Biochemist: A tryptophan sits in a loop just ahead of a cysteine at this site on our target, a bacterial TlpA family protein disulfide reductase. The binder is a nanobody, numbered sequentially rather than by an antibody scheme.

The target sequence is: MSLWQGFRSSLMAKRLFLLVSFCLACQLMAKPAPQFQGETLDGKRVSLKQSLRPGRSLILCFWASWCTPCLQELKEVSSRLKSDPTLPLDMLAINVDTSETASDVGPTLKLYGFDFPVVMDQKHTIFSKYQGAKSLPFSALISPTGEISKTFSGFDEQMFEEVKKHLTPNT

The starting nanobody is: EVQLVESGGGLVQAGGSLGLSCSASGLTIDSSLNGWYRQAPGKQREFVARIASYGRTKYADTVKGRFTISRDNAKNTVYLQMNSLKPEDTAVYYCSSLDIELRYYWGQGTLVTVSS

How do they meet?

Structural biologist: Every structure and outcome here is a computed prediction, with no assay behind it. That tryptophan is target Trp66, surrounded by binder Leu33, Ala52, Tyr54, Leu98 and Leu102. Binder Tyr37 and Tyr104 hydrogen-bond to target Glu100, and binder Arg50 forms a salt bridge with target Asp104. This design is the reference until another outranks it.

Biochemist: What happens with Lys58Asp in CDR2 and Leu102Ile in CDR3?

Structural biologist: The design ranks far lower. Binder Lys58 hydrogen-bonds to target Ser103, whereas aspartate brings a negative charge near target Asp104, probably causing repulsion. Isoleucine keeps leucine's contacts with target Val96, His124, Phe127 and Leu136 but loses Trp66. Either substitution could be responsible.

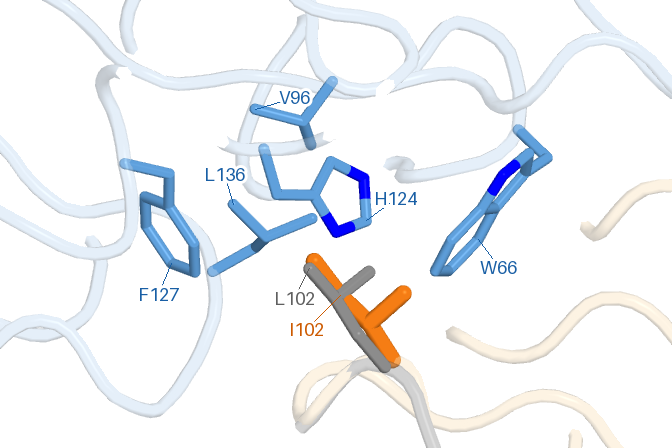
Leu102Ile is shown with the old side chain gray, the new one orange, and target Trp66, Val96, His124, Phe127 and Leu136 blue. Dashes in these pictures mark polar contacts in a single prediction; the text counts only contacts that most of the models share.

Biochemist: And Leu33Ile in CDR1 with Arg50Lys in CDR2?

Structural biologist: Predicted affinity is much lower. In the reference, the leucine rests against target Trp66, while the arginine lies on target Thr101 and pairs with Asp104. The variant cannot be placed reliably, so its contacts are unknown, but preserving hydrophobicity and charge is apparently not enough.

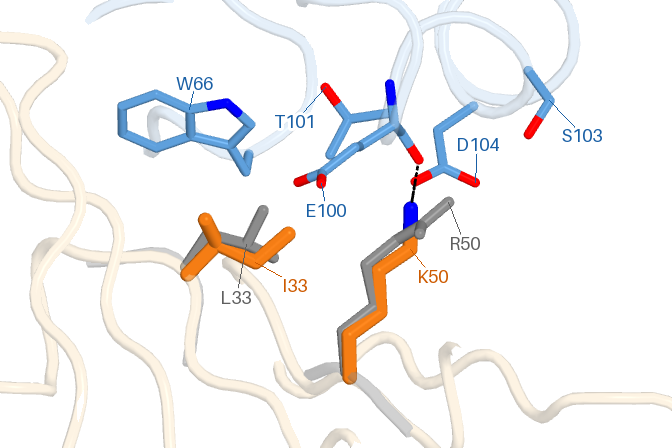
Arg50Lys and Leu33Ile appear with target Trp66, Thr101 and Asp104.

Biochemist: What about Arg50Leu with Glu101Arg in CDR3?

Structural biologist: These are predicted to impair binding severely. Leucine cannot make arginine's salt bridge to target Asp104, and the other substitution reverses a charge beside target Ser135. No dependable arrangement of the complex emerges to show which matters.

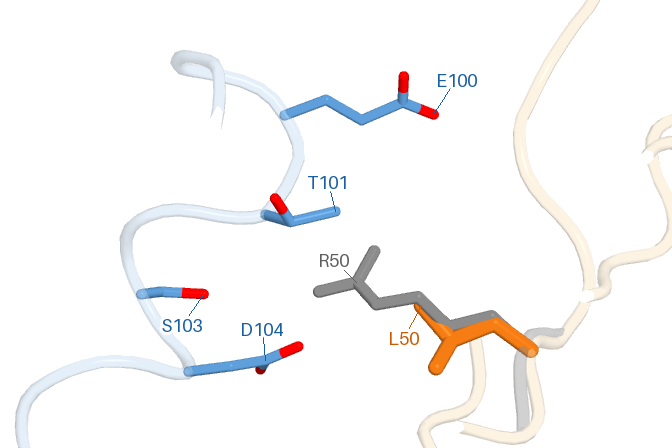
Arg50Leu is laid onto the reference pose beside target Glu100, Thr101, Ser103 and Asp104.

Biochemist: How does Tyr54Leu in CDR2 fare with Glu101Val?

Structural biologist: It ranks far lower than the reference. The tyrosine touches target Trp66 and Leu71 and hydrogen-bonds to Thr108 and the Ser65 backbone. Leucine, lacking a polar tip, contacts target Tyr112 instead, and binder Ser53 loses its bonds to the Trp66 backbone. Valine still meets target Ser135, so I suspect the CDR2 change, though it isn't isolated.

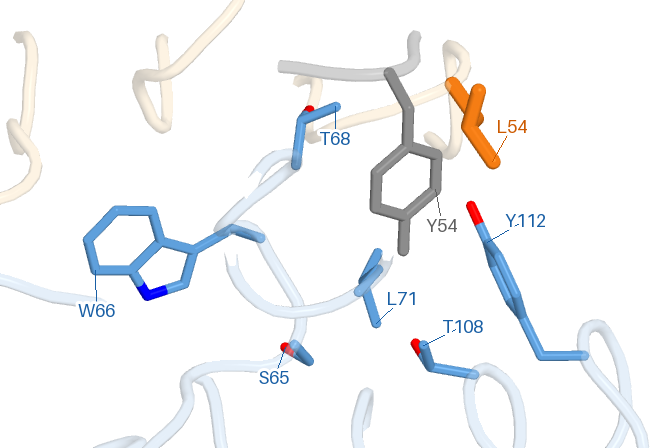
Tyr54Leu is drawn among target Ser65, Trp66, Leu71, Thr108 and Tyr112.

Biochemist: And Tyr54Ser with Asp99Glu in CDR3?

Structural biologist: Predicted affinity is again far lower, and the binder's placement is uncertain. Serine is probably too short to span target Ser65 and Thr108 as tyrosine does. Binder Asp99 only grazes target Trp66, but replacing it could affect the loop's shape.

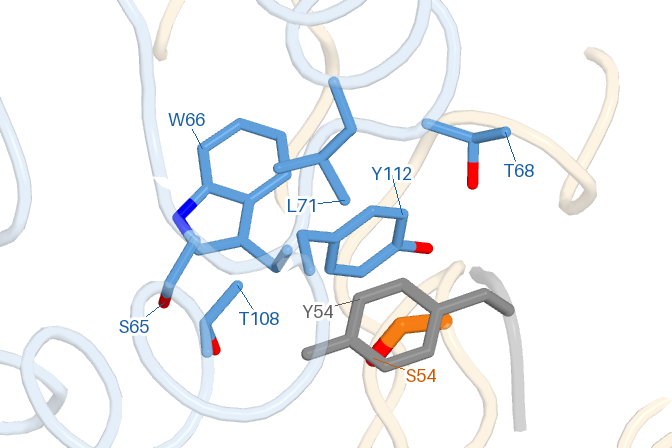
Tyr54Ser appears with target Ser65, Trp66, Leu71 and Thr108.

Biochemist: What do Lys58Gln and Leu102Tyr do?

Structural biologist: Together they are predicted to impair binding greatly. Glutamine hydrogen-bonds to target Asp104 in place of Ser103. Tyrosine reaches target Thr98 and bonds to the Val96 backbone but gives up Phe127. Salt bridges appear elsewhere, while binder Ser53 loses bonds to the target backbone. The larger ring may shift how the nanobody sits.

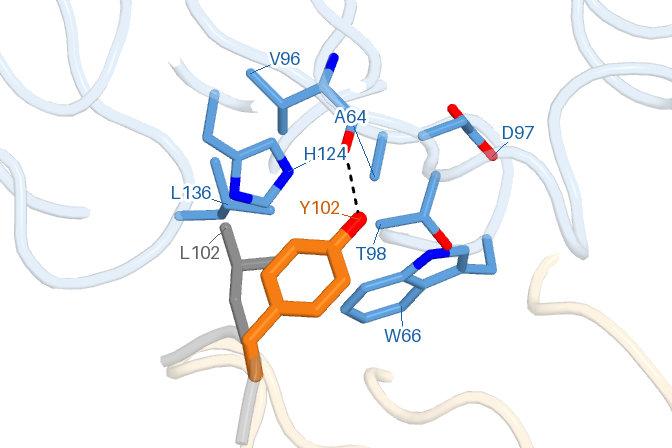
Leu102Tyr is shown among target Trp66, Val96, Thr98, His124 and Leu136.

Biochemist: What about Tyr54Gln with Ile100Leu in CDR3?

Structural biologist: This design ranks higher and becomes the reference, so both substitutions carry forward. Glutamine keeps the contact with target Trp66 and the bond to the Ser65 backbone, and its own backbone bonds to Thr68. Binder Arg56 takes over the bond to target Thr108. Binder Leu100 retains the backbone pairing with target Leu136 and trades Ser135 for Trp66 and Cys67, plausibly better partners for a hydrophobic side chain. Neither substitution can take the credit alone.

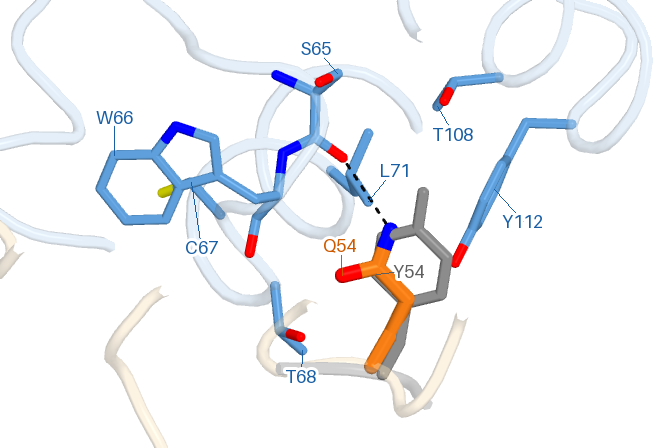
Tyr54Gln is drawn with target Ser65, Trp66, Thr68 and Thr108.

Biochemist: And Ser53Thr in CDR2 with Asp99Glu?

Structural biologist: Predicted affinity is lower. The serine hydrogen-bonds to the backbones of target Trp66 and Thr68 and to the Thr68 side chain. Threonine keeps only part of that network, and binder Gln54 slips off Trp66, perhaps because the added methyl nudges the loop. Binder position 99 stays peripheral.

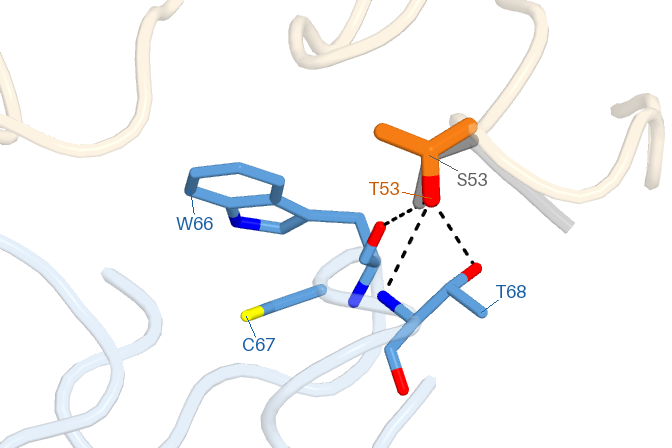
Ser53Thr appears beside target Trp66, Cys67 and Thr68.

Biochemist: How about Leu33Met with Ala52Ser in CDR2?

Structural biologist: That pair ranks lower. Both positions still touch target Trp66, but binder Gln54 loses its backbone bond to target Thr68, and binder Lys58 loses a salt bridge that the reference makes with target Asp104. Altered packing around the tryptophan may spread to these polar contacts.

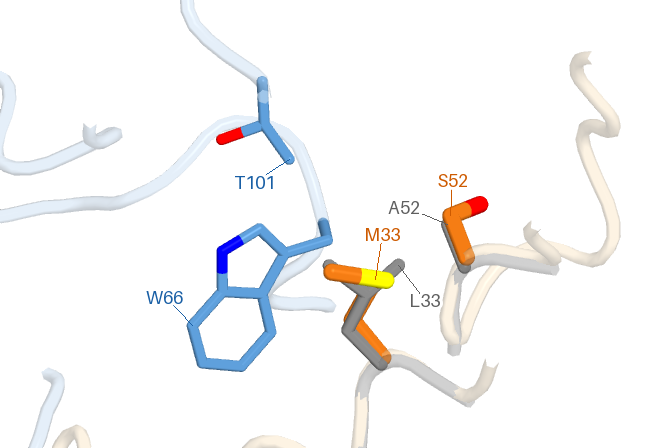
Leu33Met and Ala52Ser are shown with target Trp66 and Thr101.

Biochemist: What comes of Ser31Asn in CDR1 and Ser53Tyr?

Structural biologist: They are predicted to impair binding. Binder position 31 remains at the fringe. Tyrosine leans on target Thr68 without serine's hydrogen bonds, and neighbouring binder Gln54 loses its hold on target Ser65, Trp66 and Thr68. The ring is probably too bulky here.

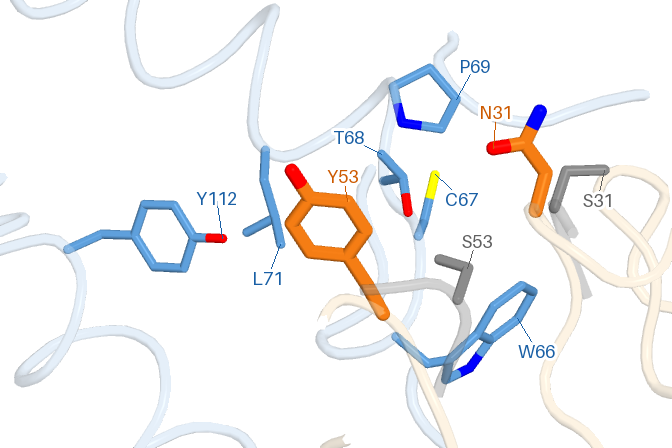
Ser53Tyr and Ser31Asn appear with target Trp66, Thr68 and Pro69.

Biochemist: And Leu98Trp with Leu102Val, both in CDR3?

Structural biologist: The design ranks far lower. Both reference leucines touch target Trp66, and binder Leu102 also covers the patch around target Phe127. Tryptophan might crowd the site while valine falls short of the patch, but there is no trustworthy pose to confirm either idea.

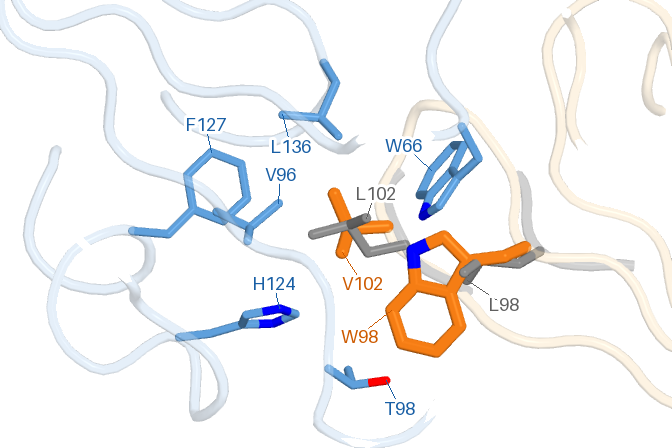
Leu102Val and Leu98Trp are drawn with target Trp66, Val96, Phe127 and Leu136.

Biochemist: What if Leu33Ile is paired with Asp99Glu?

Structural biologist: Predicted affinity is much lower. Isoleucine still contacts target Trp66, and glutamate, like aspartate, hardly does. However, binder Ser53 and Gln54 lose backbone-mediated bonds along target Trp66 to Thr68. Isoleucine's branching may displace CDR2, although both substitutions occur only in lower-ranking designs and neither appears alone.

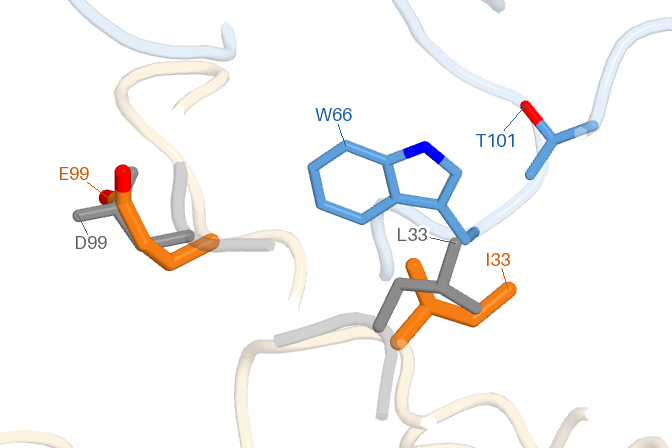
Leu33Ile and Asp99Glu are shown with target Trp66 and Thr101.

Biochemist: How do Ser32Asn in CDR1 and Tyr104Arg in CDR3 fare?

Structural biologist: They are predicted to improve binding, and both join the reference. Binder Tyr104 by now only brushes target Glu100, whereas arginine forms a salt bridge with it. Binder position 32 skims target Trp66 before and after. The new charge pair is the likelier explanation, though asparagine may contribute.

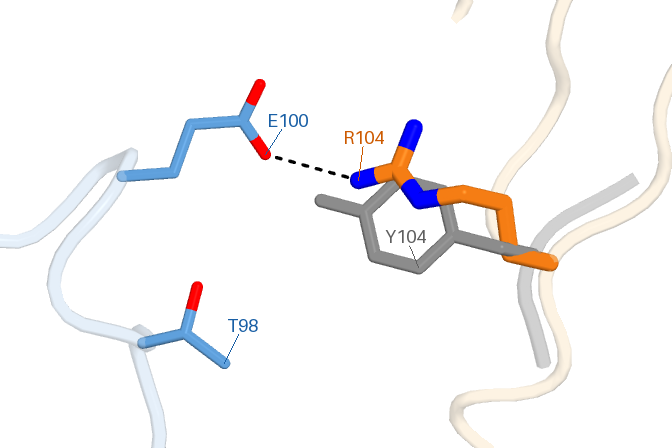
Tyr104Arg appears beside target Thr98 and Glu100.

Biochemist: What about Leu33Met with Leu98Phe?

Structural biologist: This ranks lower than the new reference. Both side chains meet target Trp66, as the leucines do, and methionine also reaches target Thr101. The contacts don't explain the decline.

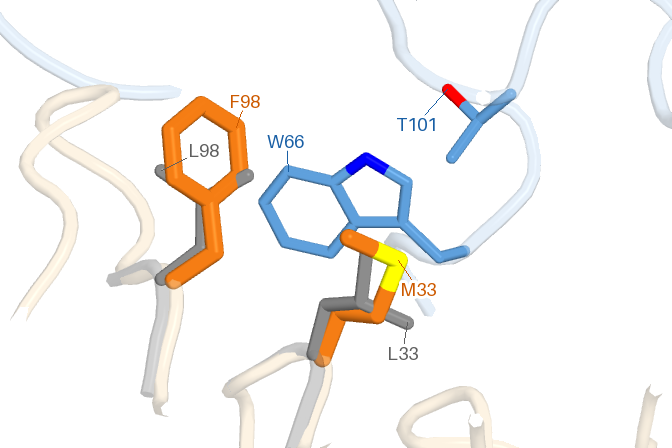
Leu33Met and Leu98Phe are drawn with target Trp66 and Thr101.

Biochemist: And Ser31Tyr with Leu100Tyr?

Structural biologist: Predicted affinity is lower. Binder position 31 stays marginal, while binder Tyr100 keeps leucine's contacts and adds target Pro69. Yet binder Ser53 and Gln54 lose bonds to target Thr68, and Gln54 leaves Trp66. Accommodating a ring may come at CDR2's expense.

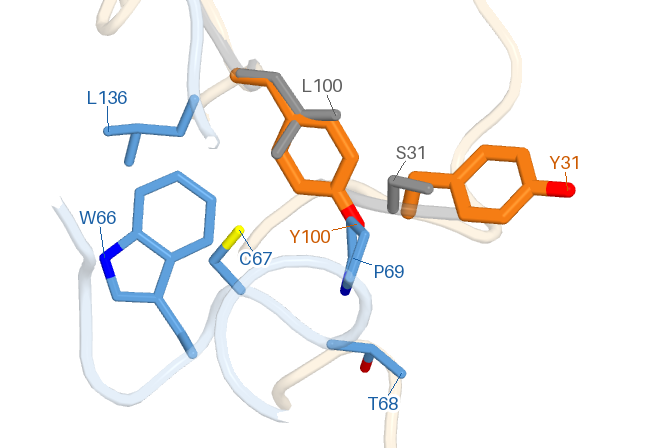
Leu100Tyr and Ser31Tyr appear with target Trp66, Cys67, Pro69 and Leu136.

Biochemist: What happens with Gln54Asn and Leu98Pro?

Structural biologist: The pair is predicted to impair binding sharply. Asparagine, a methylene shorter, loses glutamine's hydrogen bonds and its contact with target Trp66. Proline still touches that tryptophan, but binder Leu100 no longer does. Short reach in CDR2 and a distorted CDR3 are both plausible causes.

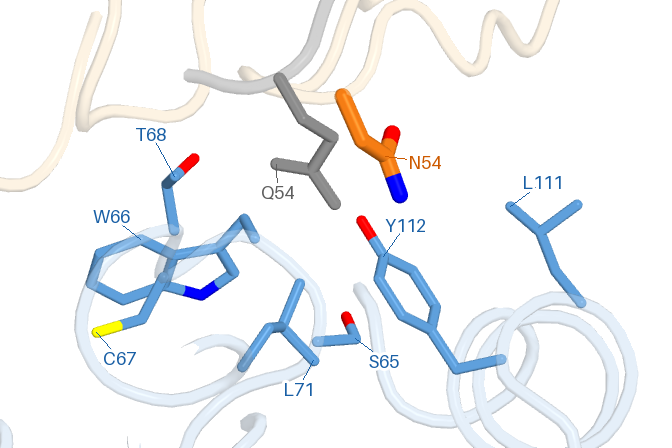
Gln54Asn is shown among target Ser65, Trp66, Thr68, Leu111 and Tyr112.

Biochemist: How about Ala52Thr with Ser53Pro?

Structural biologist: It ranks higher and becomes the reference. Threonine keeps alanine's contact with target Trp66, and proline exchanges serine's hydrogen bonds for packing against the same residue. Binder Gln54 gives up its earlier contacts and bonds through its side chain to target Thr68 and the Trp66 backbone. Serine's bonds are therefore dispensable in this setting. Proline may hold the loop in a suitable shape, but its effect can't be separated from threonine's.

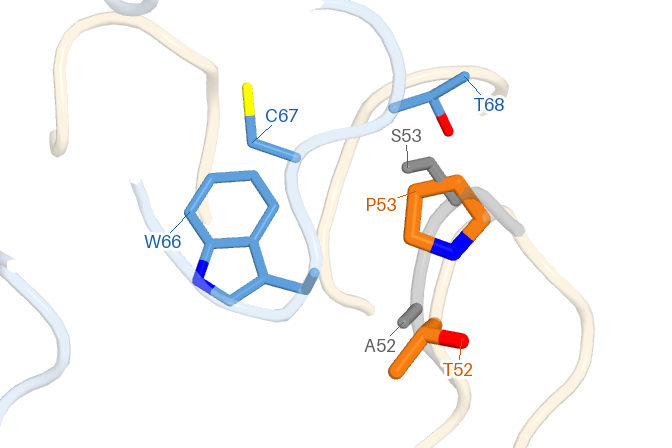
Ser53Pro and Ala52Thr are drawn beside target Trp66, Cys67 and Thr68.

Biochemist: And Arg56Gly in CDR2 with Leu98Arg?

Structural biologist: Predicted affinity is lower. Glycine loses arginine's hydrogen bond to target Thr108 and its contact with Leu111, and binder Lys58 loses its salt bridge to target Asp104. Binder Arg98 still lies against target Trp66, but puts a charge in a largely hydrophobic cluster, which may be costly. New contacts with target Glu100 and Thr101 apparently don't compensate.

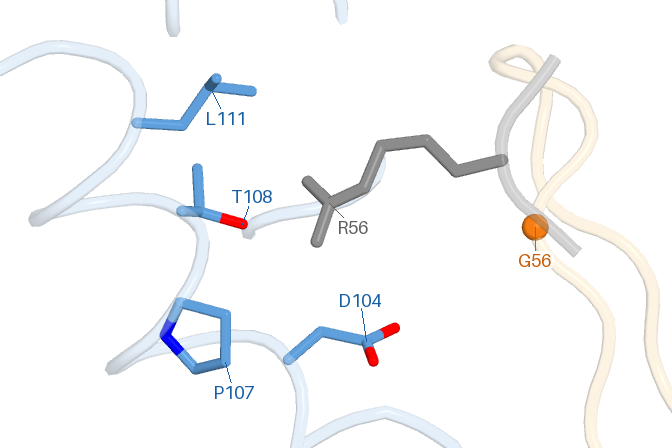
Arg56Gly appears with target Asp104, Pro107, Thr108 and Leu111.

Biochemist: Which design ranks highest overall?

Structural biologist: The one carrying Ser32Asn, Ala52Thr, Ser53Pro, Tyr54Gln, Ile100Leu and Tyr104Arg. It ranks far higher than the start, and its interface is predicted with confidence.

Its sequence is: EVQLVESGGGLVQAGGSLGLSCSASGLTIDSNLNGWYRQAPGKQREFVARITPQGRTKYADTVKGRFTISRDNAKNTVYLQMNSLKPEDTAVYYCSSLDLELRRYWGQGTLVTVSS

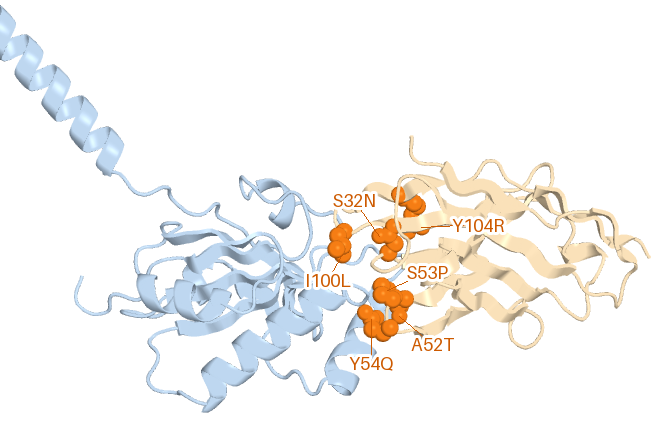
The whole final complex is shown with the target pale blue, the binder pale orange, and side chains that differ from the start as orange spheres.

Biochemist: So what does this target want from a binder?

Structural biologist: The predictions favor a close-fitting, mostly aliphatic collar around target Trp66, made of binder Leu33, Thr52, Pro53, Leu98, Leu100 and Leu102. Of these, Leu100 also pairs its backbone with target Leu136, and Leu102 covers target Phe127 and Leu136. At binder position 54 they favor a polar side chain long enough to hydrogen-bond to the tryptophan's loop, as glutamine is.

Around that core they favor complementary charges: binder Arg50 and Lys58 against target Asp104, binder Arg104 against target Glu100, and binder Glu101 against target Lys134. The binder's framework Tyr37 adds a hydrogen bond to target Glu100, and binder Arg56 reaches target Thr108 and Leu111.

Because the substitutions come in pairs, the cautions are inferences. The predictions argue against new aromatic rings in the collar, replacing binder leucines 33, 98 and 102 even with similar residues, a short or nonpolar side chain at binder position 54, and removing the positive charges that face target Asp104. They favor added contacts when CDR2 also stays seated against target Trp66 and Thr68.